The target is a lipocalin-like domain-containing protein from a Methylococcaceae bacterium.

Target sequence: MKFIKLIIITSLMVPFTANAETALNQSDILGSWNLNWEANNPTGEGANSGSNFETTWSFKSDGSMTSSSINFDPNTRVKNFSATLKYRIEDGKLIKQVAPGRSTEDSCAAVEMNGSDLLLKCRFRYFSLTKK

Starting antibody Fv, numbered sequentially along each chain: VH: EVQLVESGGNLVQPGGSLRLSCEVSGFRLSEYDMSWVRQAPGQGLEWLSIIFVDGEIDYAESVKDRFTISRPDSKNTLYLQMNSLRAEDTGTYFCARPLGKYILAMDVWGQGTTVTVSS VL: DIQMTQSPSSLSASVGDRVTITCQASQDISSNLNWYQQKPGKAPKLLIYGASNLDTGVSSKFSGSGSGTHFTLTISSLQPEDIATYYCQQYESIPLSFGGGTKVEIK

Structure prediction before any mutation:
């Protein structure tokens, strides 16, 4: 029950935030973050994790990160999984491997950052994160 | 009830072309990486191509420049266009869905469609 | 490119035997290895992903282990329904590659 993200996003409720990208340092992202949602838009409209997943991104100082998901739905066949990816901070942006085995990197700008909350704009998607 | 159903396998002469289709049901095609794998008669499995959620595409060297993977958004169907076919392209062609973007394990497979390239 | 070498290429064992199949990678693939079962005339079926994780609905008689370059698939008690060819497949790097397969039969 911890991740009931009923996001009925009304466009009327979107808070306006200045869109100046915040330069990231490694110290800004170290540690563990809950993934709140991912979407093709900056507000999370239409985002649906679709299940009782809890996803954590963990960034380590050695340039590695993990994406771990835990499925709480006892009726689903989807398993828990984890992946280790390489990352770095370059020109104030998070540069990360998109998946194990791929040389392709994603480049993500912090378009909202307020200490415990982070909104990343990557090449094709936005990721909303909250520090654990 | 996730299903993948391949079609379009046929007898074709060397140098010919075929387009294979993989019709999906039970999931949104745009949310998964998708792959083609083939198996020559009596032989092992050979990975051919993958199209990723982000639109990037990779091919095995044996088919690069001859085969084209695609998935037009409007059709819920994965395609493999095969040109300049050779005898060694004979086999059963499977479409497959990886388990997730971090784990390229083919979790769901179609039944396969058979391509014969014969002069 | 990463080459996967399976051994043995075939084996014959009795009902109830413990069967071990090995897969060797030409370079370190961490735990980025999958195992598949393919029965004659059928599509492959995923058994194990990430070296040791059982896919949903797969019998616990199958287990996978290993990391780096050496991996094993174990069938704890071989039964007639396990007659198949077994394949390993790496996903450490593109191009993806399969091992040559291990054909398992009952004597």
């Amino acid at each position: 029950m911890k991740f009931i993200k009923l996001i009925i996003i009304t466009s009327l409720m979107v808070p306006f935030t200045a869109n100046a990208e915040t330069a990231l340092n490694q110290s800004d992202i170290l540690g563990s973050w809950n993934l709140n949602w991912e979407a093709n838009n900056p507000t999370g409209e239409g985002a649906n994790s679709g299940s009782n997943f809890e996803t954590t991104w963990s960034f380590k100082s050695d340039g590695s990160m993990t994406s771990s998901s835990i499925n709480f739905d006892p009726n689903t066949r989807v398993k828990n999984f984890s992946a280790t990816l390489k990352y770095r901070i370059e020109d104030g942006k998070l540069i990360k491997q998109v998946a194990p085995g791929r040389s392709t990197e994603d480049s993500c700008a912090a378009v909202e950052m307020n200490g415990s909350d982070l909104l990343l704009k990557c090449r094709f998607r936005y990721f909303s994160l909250t520090k654990k | 009830e996730v299903q993948l159903v391949e079609s379009g396998g046929n007898l074709v002469q060397p140098g010919g072309s075929l387009r294979l289709s993989c019709e999906v049901s039970g999931f949104r095609l745009s949310e998964y990486d998708m792959s083609w794998v083939r198996q020559a008669p009596g032989q092992g499995l050979e990975w051919l191509s993958i199209i990723f959620v982000d639109g990037e595409i990779d091919y095995a060297e044996s088919v690069k420049d001859r085969f084209t993977i695609s998935r037009p958004d409007s059709k819920n169907t994965l395609y493999l266009q095969m040109n300049s076919l050779r005898a060694e392209d004979t086999g059963t062609y499977f479409c497959a869905r990886p388990l997730g973007k971090y784990i390229l394990a083919m979790d769901v497979w179609g039944q396969g469609t058979t391509v014969t390239v014969s002069s | 490119d990463i080459q996967m070498t399976q051994s043995p290429s075939s084996l014959s064992a009795s009902v109830g035997d413990r069967v071990t199949i090995t897969c060797q990678a030409s370079q370190d693939i961490s735990s980025n290895l999958n195992w598949y079962q393919q029965k004659p005339g059928k599509a492959p079926k995923l058994l194990i992903y990430g070296a040791s994780n059982l896919d949903t609905g797969v019998s616990s008689k199958f287990s996978g282990s290993g990391s780096g370059t050496h991996f094993t698939l174990t069938i704890s008690s071989l039964q007639p329904e396990d007659i198949a060819t077994y394949y390993c497949q790496q996903y450490e790097s593109i191009p993806l590659s399969f091992g040559g397969g291990t054909k398992v039969e009952i004597k």

All structures and binding outcomes here are predictions from modeled complexes, not measurements.

## Candidate 1

In heavy-chain D54→R + light-chain N32→Q, the original aspartate forms a salt bridge with target R102 and rests against target F124, while the asparagine grazes target P100. The pair is a predicted loss for binding. No reliable pose emerges, but placing a positive charge where target R102 relies on a negative one may be responsible.

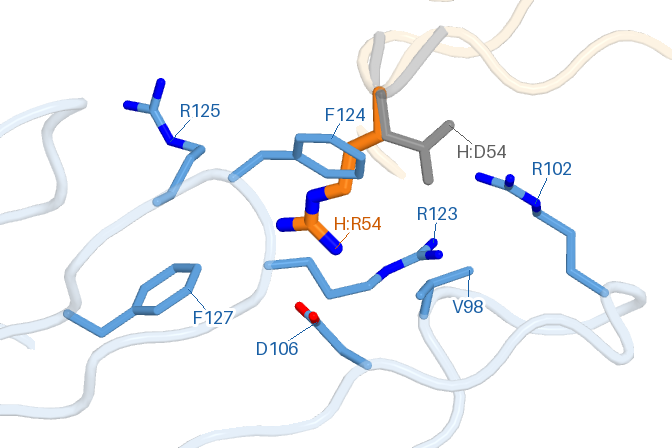
Heavy-chain D54→R is overlaid on the earlier pose near target R102 and F124, with the old side chain gray, the new one orange and target residues blue. The close-ups each come from a single predicted structure, whose polar contacts are dashed; the text follows the consensus of the predictions, so the two can differ.

## Candidate 2

Heavy-chain G100→I adds a side chain at a CDR-H3 position without steady target contact. With it, the modeled binder appears to bind less tightly. Its placement is uncertain, so contacts cannot explain why. The starting design stays.

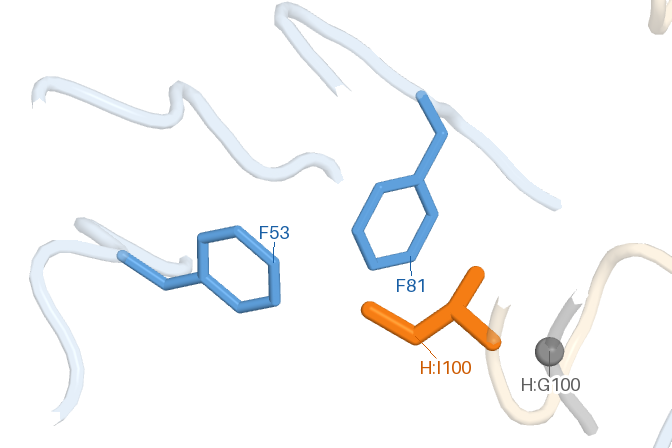
Heavy-chain G100→I is shown with target F53 and F81.

## Candidate 3

Heavy-chain F52→D replaces a CDR-H2 ring lying against target R102. According to the structural model, this increases binding, making it the best design so far.

The new aspartate forms a salt bridge with target R102, which probably suits the arginine better than ring packing. Heavy-chain D54 switches its salt bridge to target R125, heavy-chain E56 trades its own for a backbone hydrogen bond with target R102, and light-chain Y49 loses its hydrogen bond to target N80.

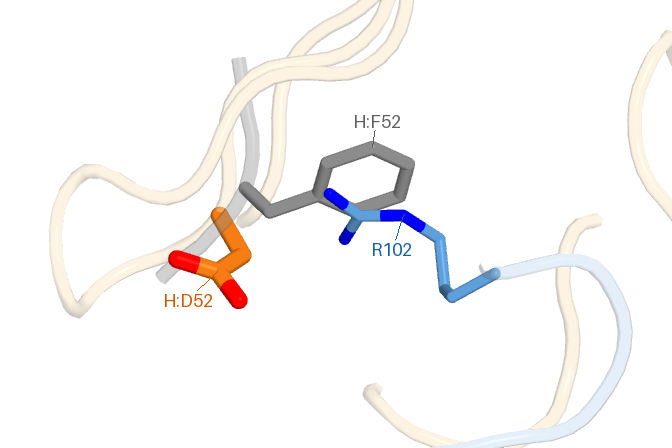
Heavy-chain F52→D is shown beside target R102.

## Candidate 4

Light-chain N32→Q + I94→T changes the CDR-L1 asparagine grazing target P100 and a CDR-L3 isoleucine against target G101 and R102. The pair is a predicted gain for binding and is carried forward.

The longer glutamine hydrogen-bonds to the backbone of target T84 and contacts P100, while the threonine meets target S103. Better reach and a more polar surface may both help, though neither replacement is tested alone.

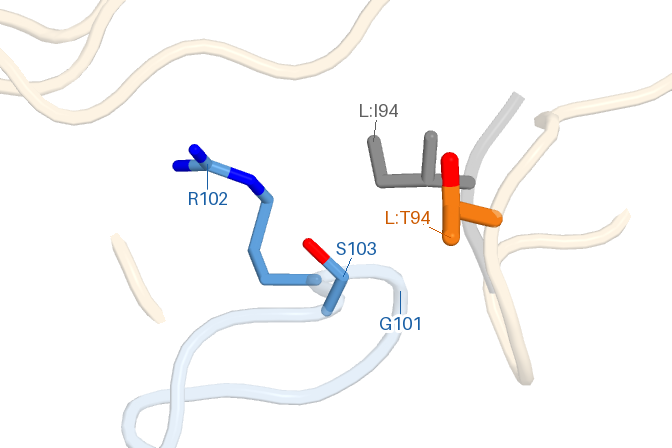
Light-chain I94→T is shown with target G101, R102 and S103.

## Candidate 5

Heavy-chain D54→Y + L99→P alters residues touching target F124 and V78, respectively. With both, the binder is predicted to bind far less tightly. The model finds no dependable pose. Proline may distort CDR-H3 and sacrifice hydrophobic contact, but the tyrosine could also contribute.

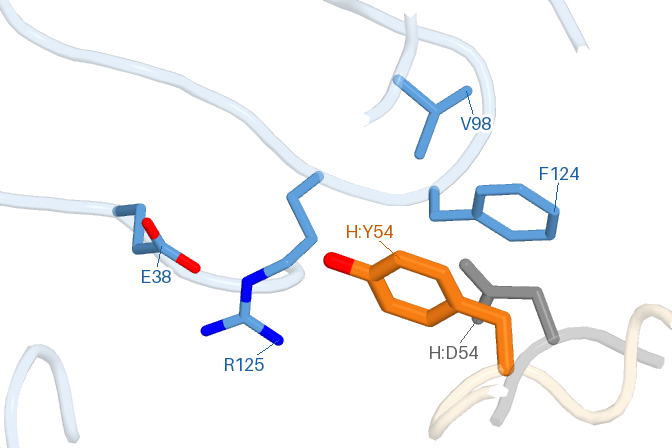
Heavy-chain D54→Y is shown near target F124 and R125.

## Candidate 6

Heavy-chain I50→F enlarges a CDR-H2 residue that now sits against target R102. In the model, this decreases binding. The ring keeps that contact, but heavy-chain E56 and L104 lose theirs with the arginine, suggesting that extra bulk disturbs the fit around it.

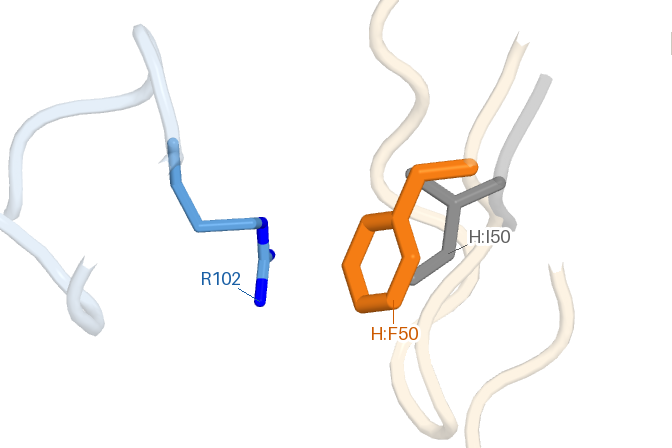
Heavy-chain I50→F is shown beside target R102.

## Candidate 7

Heavy-chain Y102→N removes a CDR-H3 ring touching target F81, A83, A99 and P100. The replacement is predicted to be roughly binding-neutral. Asparagine still reaches all but A99, so the ring seems dispensable. The best design so far keeps tyrosine.

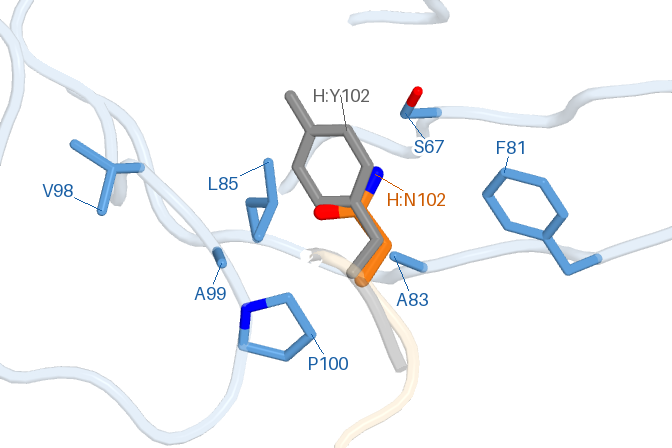
Heavy-chain Y102→N is shown among target F81, A83, A99 and P100.

## Candidate 8

Heavy-chain D58→H + light-chain Q32→S changes two polar contacts. The CDR-H2 aspartate forms a salt bridge with target R102 and hydrogen bonds with S103, while the glutamine engages target T84 and P100. With this pair, the modeled binder appears to bind much less tightly.

No pose is trustworthy. Histidine lacks the negative charge and serine the reach, so either could account for the loss.

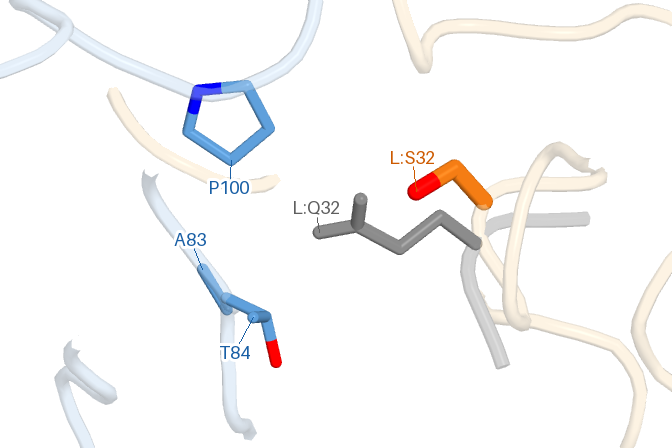
Light-chain Q32→S is shown with target A83, T84 and P100.

## Candidate 9

Heavy-chain D54→R returns alone, where the aspartate now only rests against target F124. According to the model, it increases binding, and it joins the best design so far.

Arginine touches the same ring, perhaps covering it better. Unlike in candidate 1, no salt bridge is sacrificed, since heavy-chain D52 and D58 now pair with target R102.

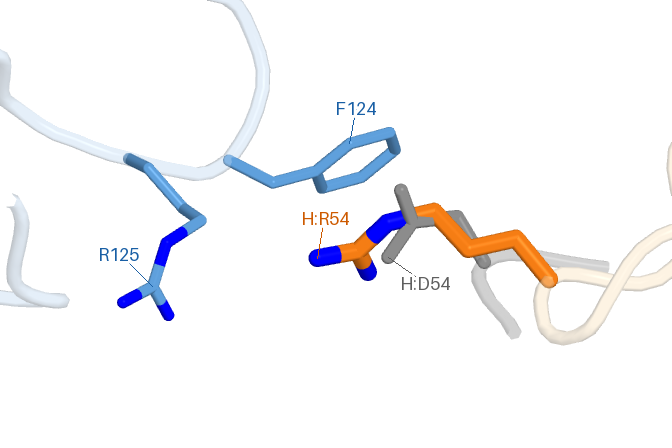
Heavy-chain D54→R is shown with target F124 and R125.

## Candidate 10

Heavy-chain D107→W + light-chain E92→Y replaces an aspartate salt-bridged to target R77 and a glutamate bonded, backbone to backbone, to target G101. The pair is computed to be about binding-neutral and is not kept.

Tryptophan lies against target R77, while tyrosine retains the backbone bond and meets target K86. New packing may offset the lost salt bridge.

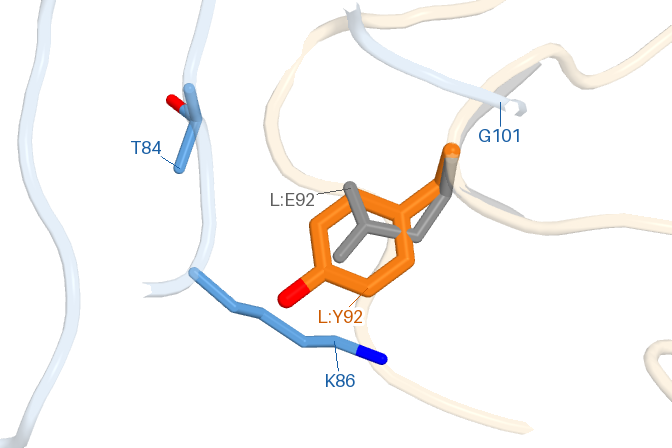
Light-chain E92→Y is shown with target T84, K86 and G101.

## Candidate 11

In heavy-chain L104→F + light-chain S30→T, the leucine contacts target G101 and R102, and the serine target T84. With these replacements, the binder is expected to bind less tightly.

Both keep their partners, but light-chain T94 loses its backbone bond to target G101, and heavy-chain E56 its packing against target T104. Added bulk at either position may shift the fit.

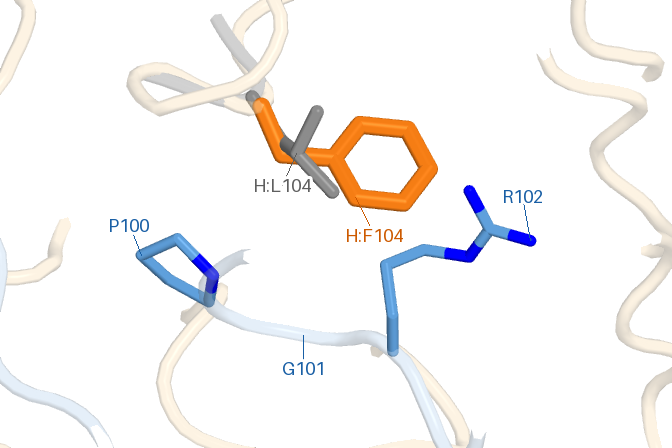
Heavy-chain L104→F is shown with target P100, G101 and R102.

## Candidate 12

Light-chain E92→D shortens the CDR-L3 residue whose backbone bonds to target G101. In the model, this leaves binding essentially unaffected, so glutamate stays. Aspartate preserves the bond and adds a salt bridge with target K86, whose benefit may be offset by the cost of shedding water.

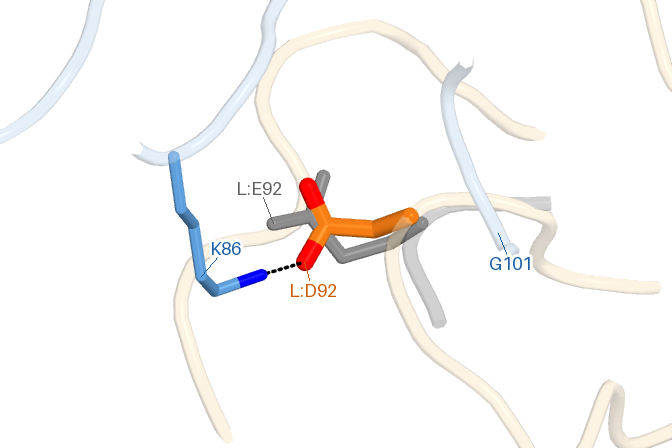
Light-chain E92→D is shown with target K86 and G101.

## Candidate 13

Light-chain Y49→W enlarges a framework residue touching target V78. The replacement is approximately binding-neutral in the prediction and is set aside. Tryptophan reaches target F81 as well as V78, but that extra contact seems insufficient by itself.

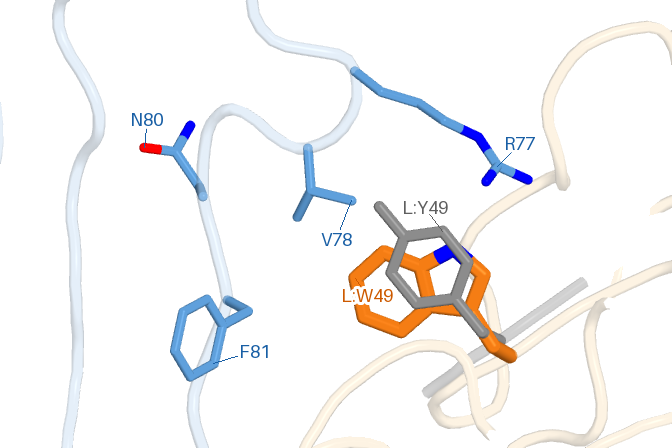
Light-chain Y49→W is shown near target V78 and F81.

## Candidate 14

Heavy-chain D52→Y replaces an aspartate salt-bridged to target R102. With tyrosine, the modeled binder appears to bind far less tightly.

The ring merely leans on the arginine, heavy-chain I50 loses contact with it, and heavy-chain E56 loses bonds to target R102 and R123. Both phenylalanine and tyrosine fare worse than aspartate, suggesting that this position needs a compact negative charge.

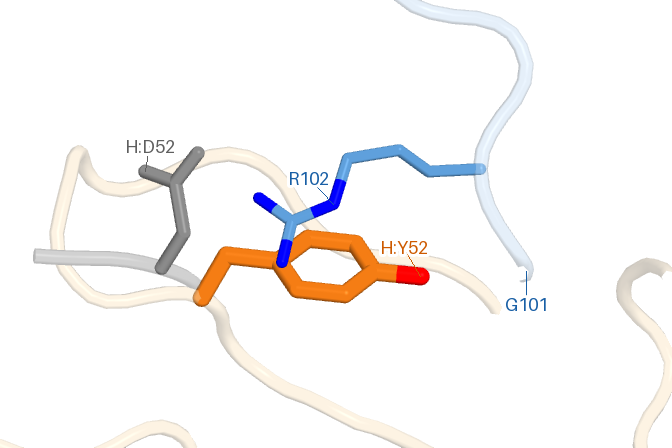
Heavy-chain D52→Y is shown with target G101 and R102.

## Candidate 15

Heavy-chain I50→Y again replaces the isoleucine against target R102. According to the structural model, this decreases binding. Tyrosine still touches the arginine, but light-chain T94 loses its backbone bond to target G101. As with phenylalanine, a ring probably crowds this target loop.

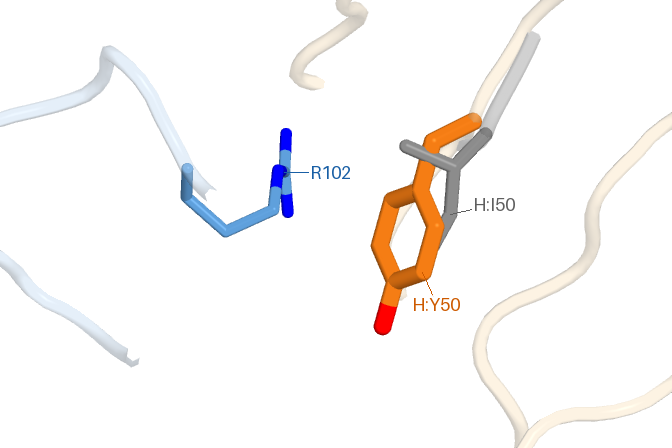
Heavy-chain I50→Y is shown beside target R102.

## Candidate 16

Heavy-chain G100→I + light-chain Y49→W changes the glycine that lacks steady contact and the tyrosine against target V78. The pair is a predicted gain for binding and is kept.

Both new side chains meet target F81, and tryptophan still touches target V78, plausibly building a hydrophobic cluster. Tryptophan alone is neutral on this same design, so isoleucine appears to contribute. Its reversal from candidate 2 could depend on the tryptophan or on the intervening replacements.

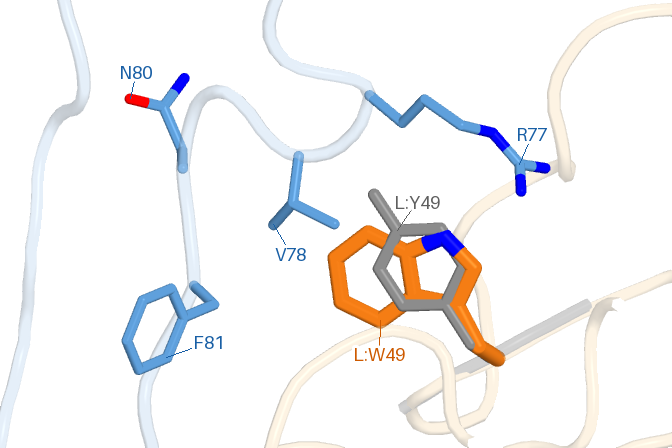
Light-chain Y49→W is shown with target R77, V78, N80 and F81.

## What the predictions favor

Candidate 16 is the best overall, with predicted binding far stronger than the start. It carries heavy-chain F52→D + D54→R + G100→I and light-chain N32→Q + Y49→W + I94→T.

Final sequence: VH: EVQLVESGGNLVQPGGSLRLSCEVSGFRLSEYDMSWVRQAPGQGLEWLSIIDVRGEIDYAESVKDRFTISRPDSKNTLYLQMNSLRAEDTGTYFCARPLIKYILAMDVWGQGTTVTVSS VL: DIQMTQSPSSLSASVGDRVTITCQASQDISSQLNWYQQKPGKAPKLLIWGASNLDTGVSSKFSGSGSGTHFTLTISSLQPEDIATYYCQQYESTPLSFGGGTKVEIK

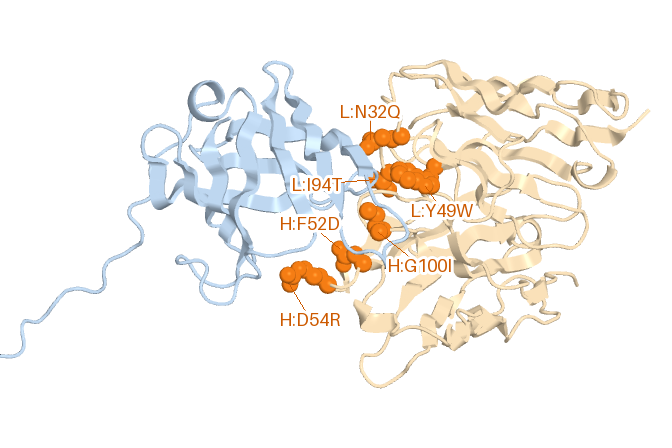
The final complex shows the target in pale blue, the binder in pale orange and the side chains that differ from the start as orange spheres.

The predictions chiefly favor a snug, acidic setting for target R102: aspartates at heavy-chain 52 and 58, with aliphatic heavy-chain I50 and L104 alongside. With those acids in place, heavy-chain 54 does better as arginine against target F124. Light-chain 91, 92 and 94 hold target G101 through their backbones, and light-chain 92 appears tolerant of different side chains. Polar light-chain Q32 and T94 are favored as a pair, meeting target T84 and S103.

Target V78 and F81 favor hydrophobic cover from heavy-chain L99, I100 and I103 and light-chain W49, while heavy-chain 102 need not be aromatic. Nearby, heavy-chain D107 and light-chain D55 pair with target R77.

The models argue against aromatic rings at heavy-chain 50 and 52. Less certainly, because the evidence comes from paired replacements, they also disfavor proline at heavy-chain 99, phenylalanine at heavy-chain 104, losing the acid at heavy-chain 58 and shortening light-chain Q32.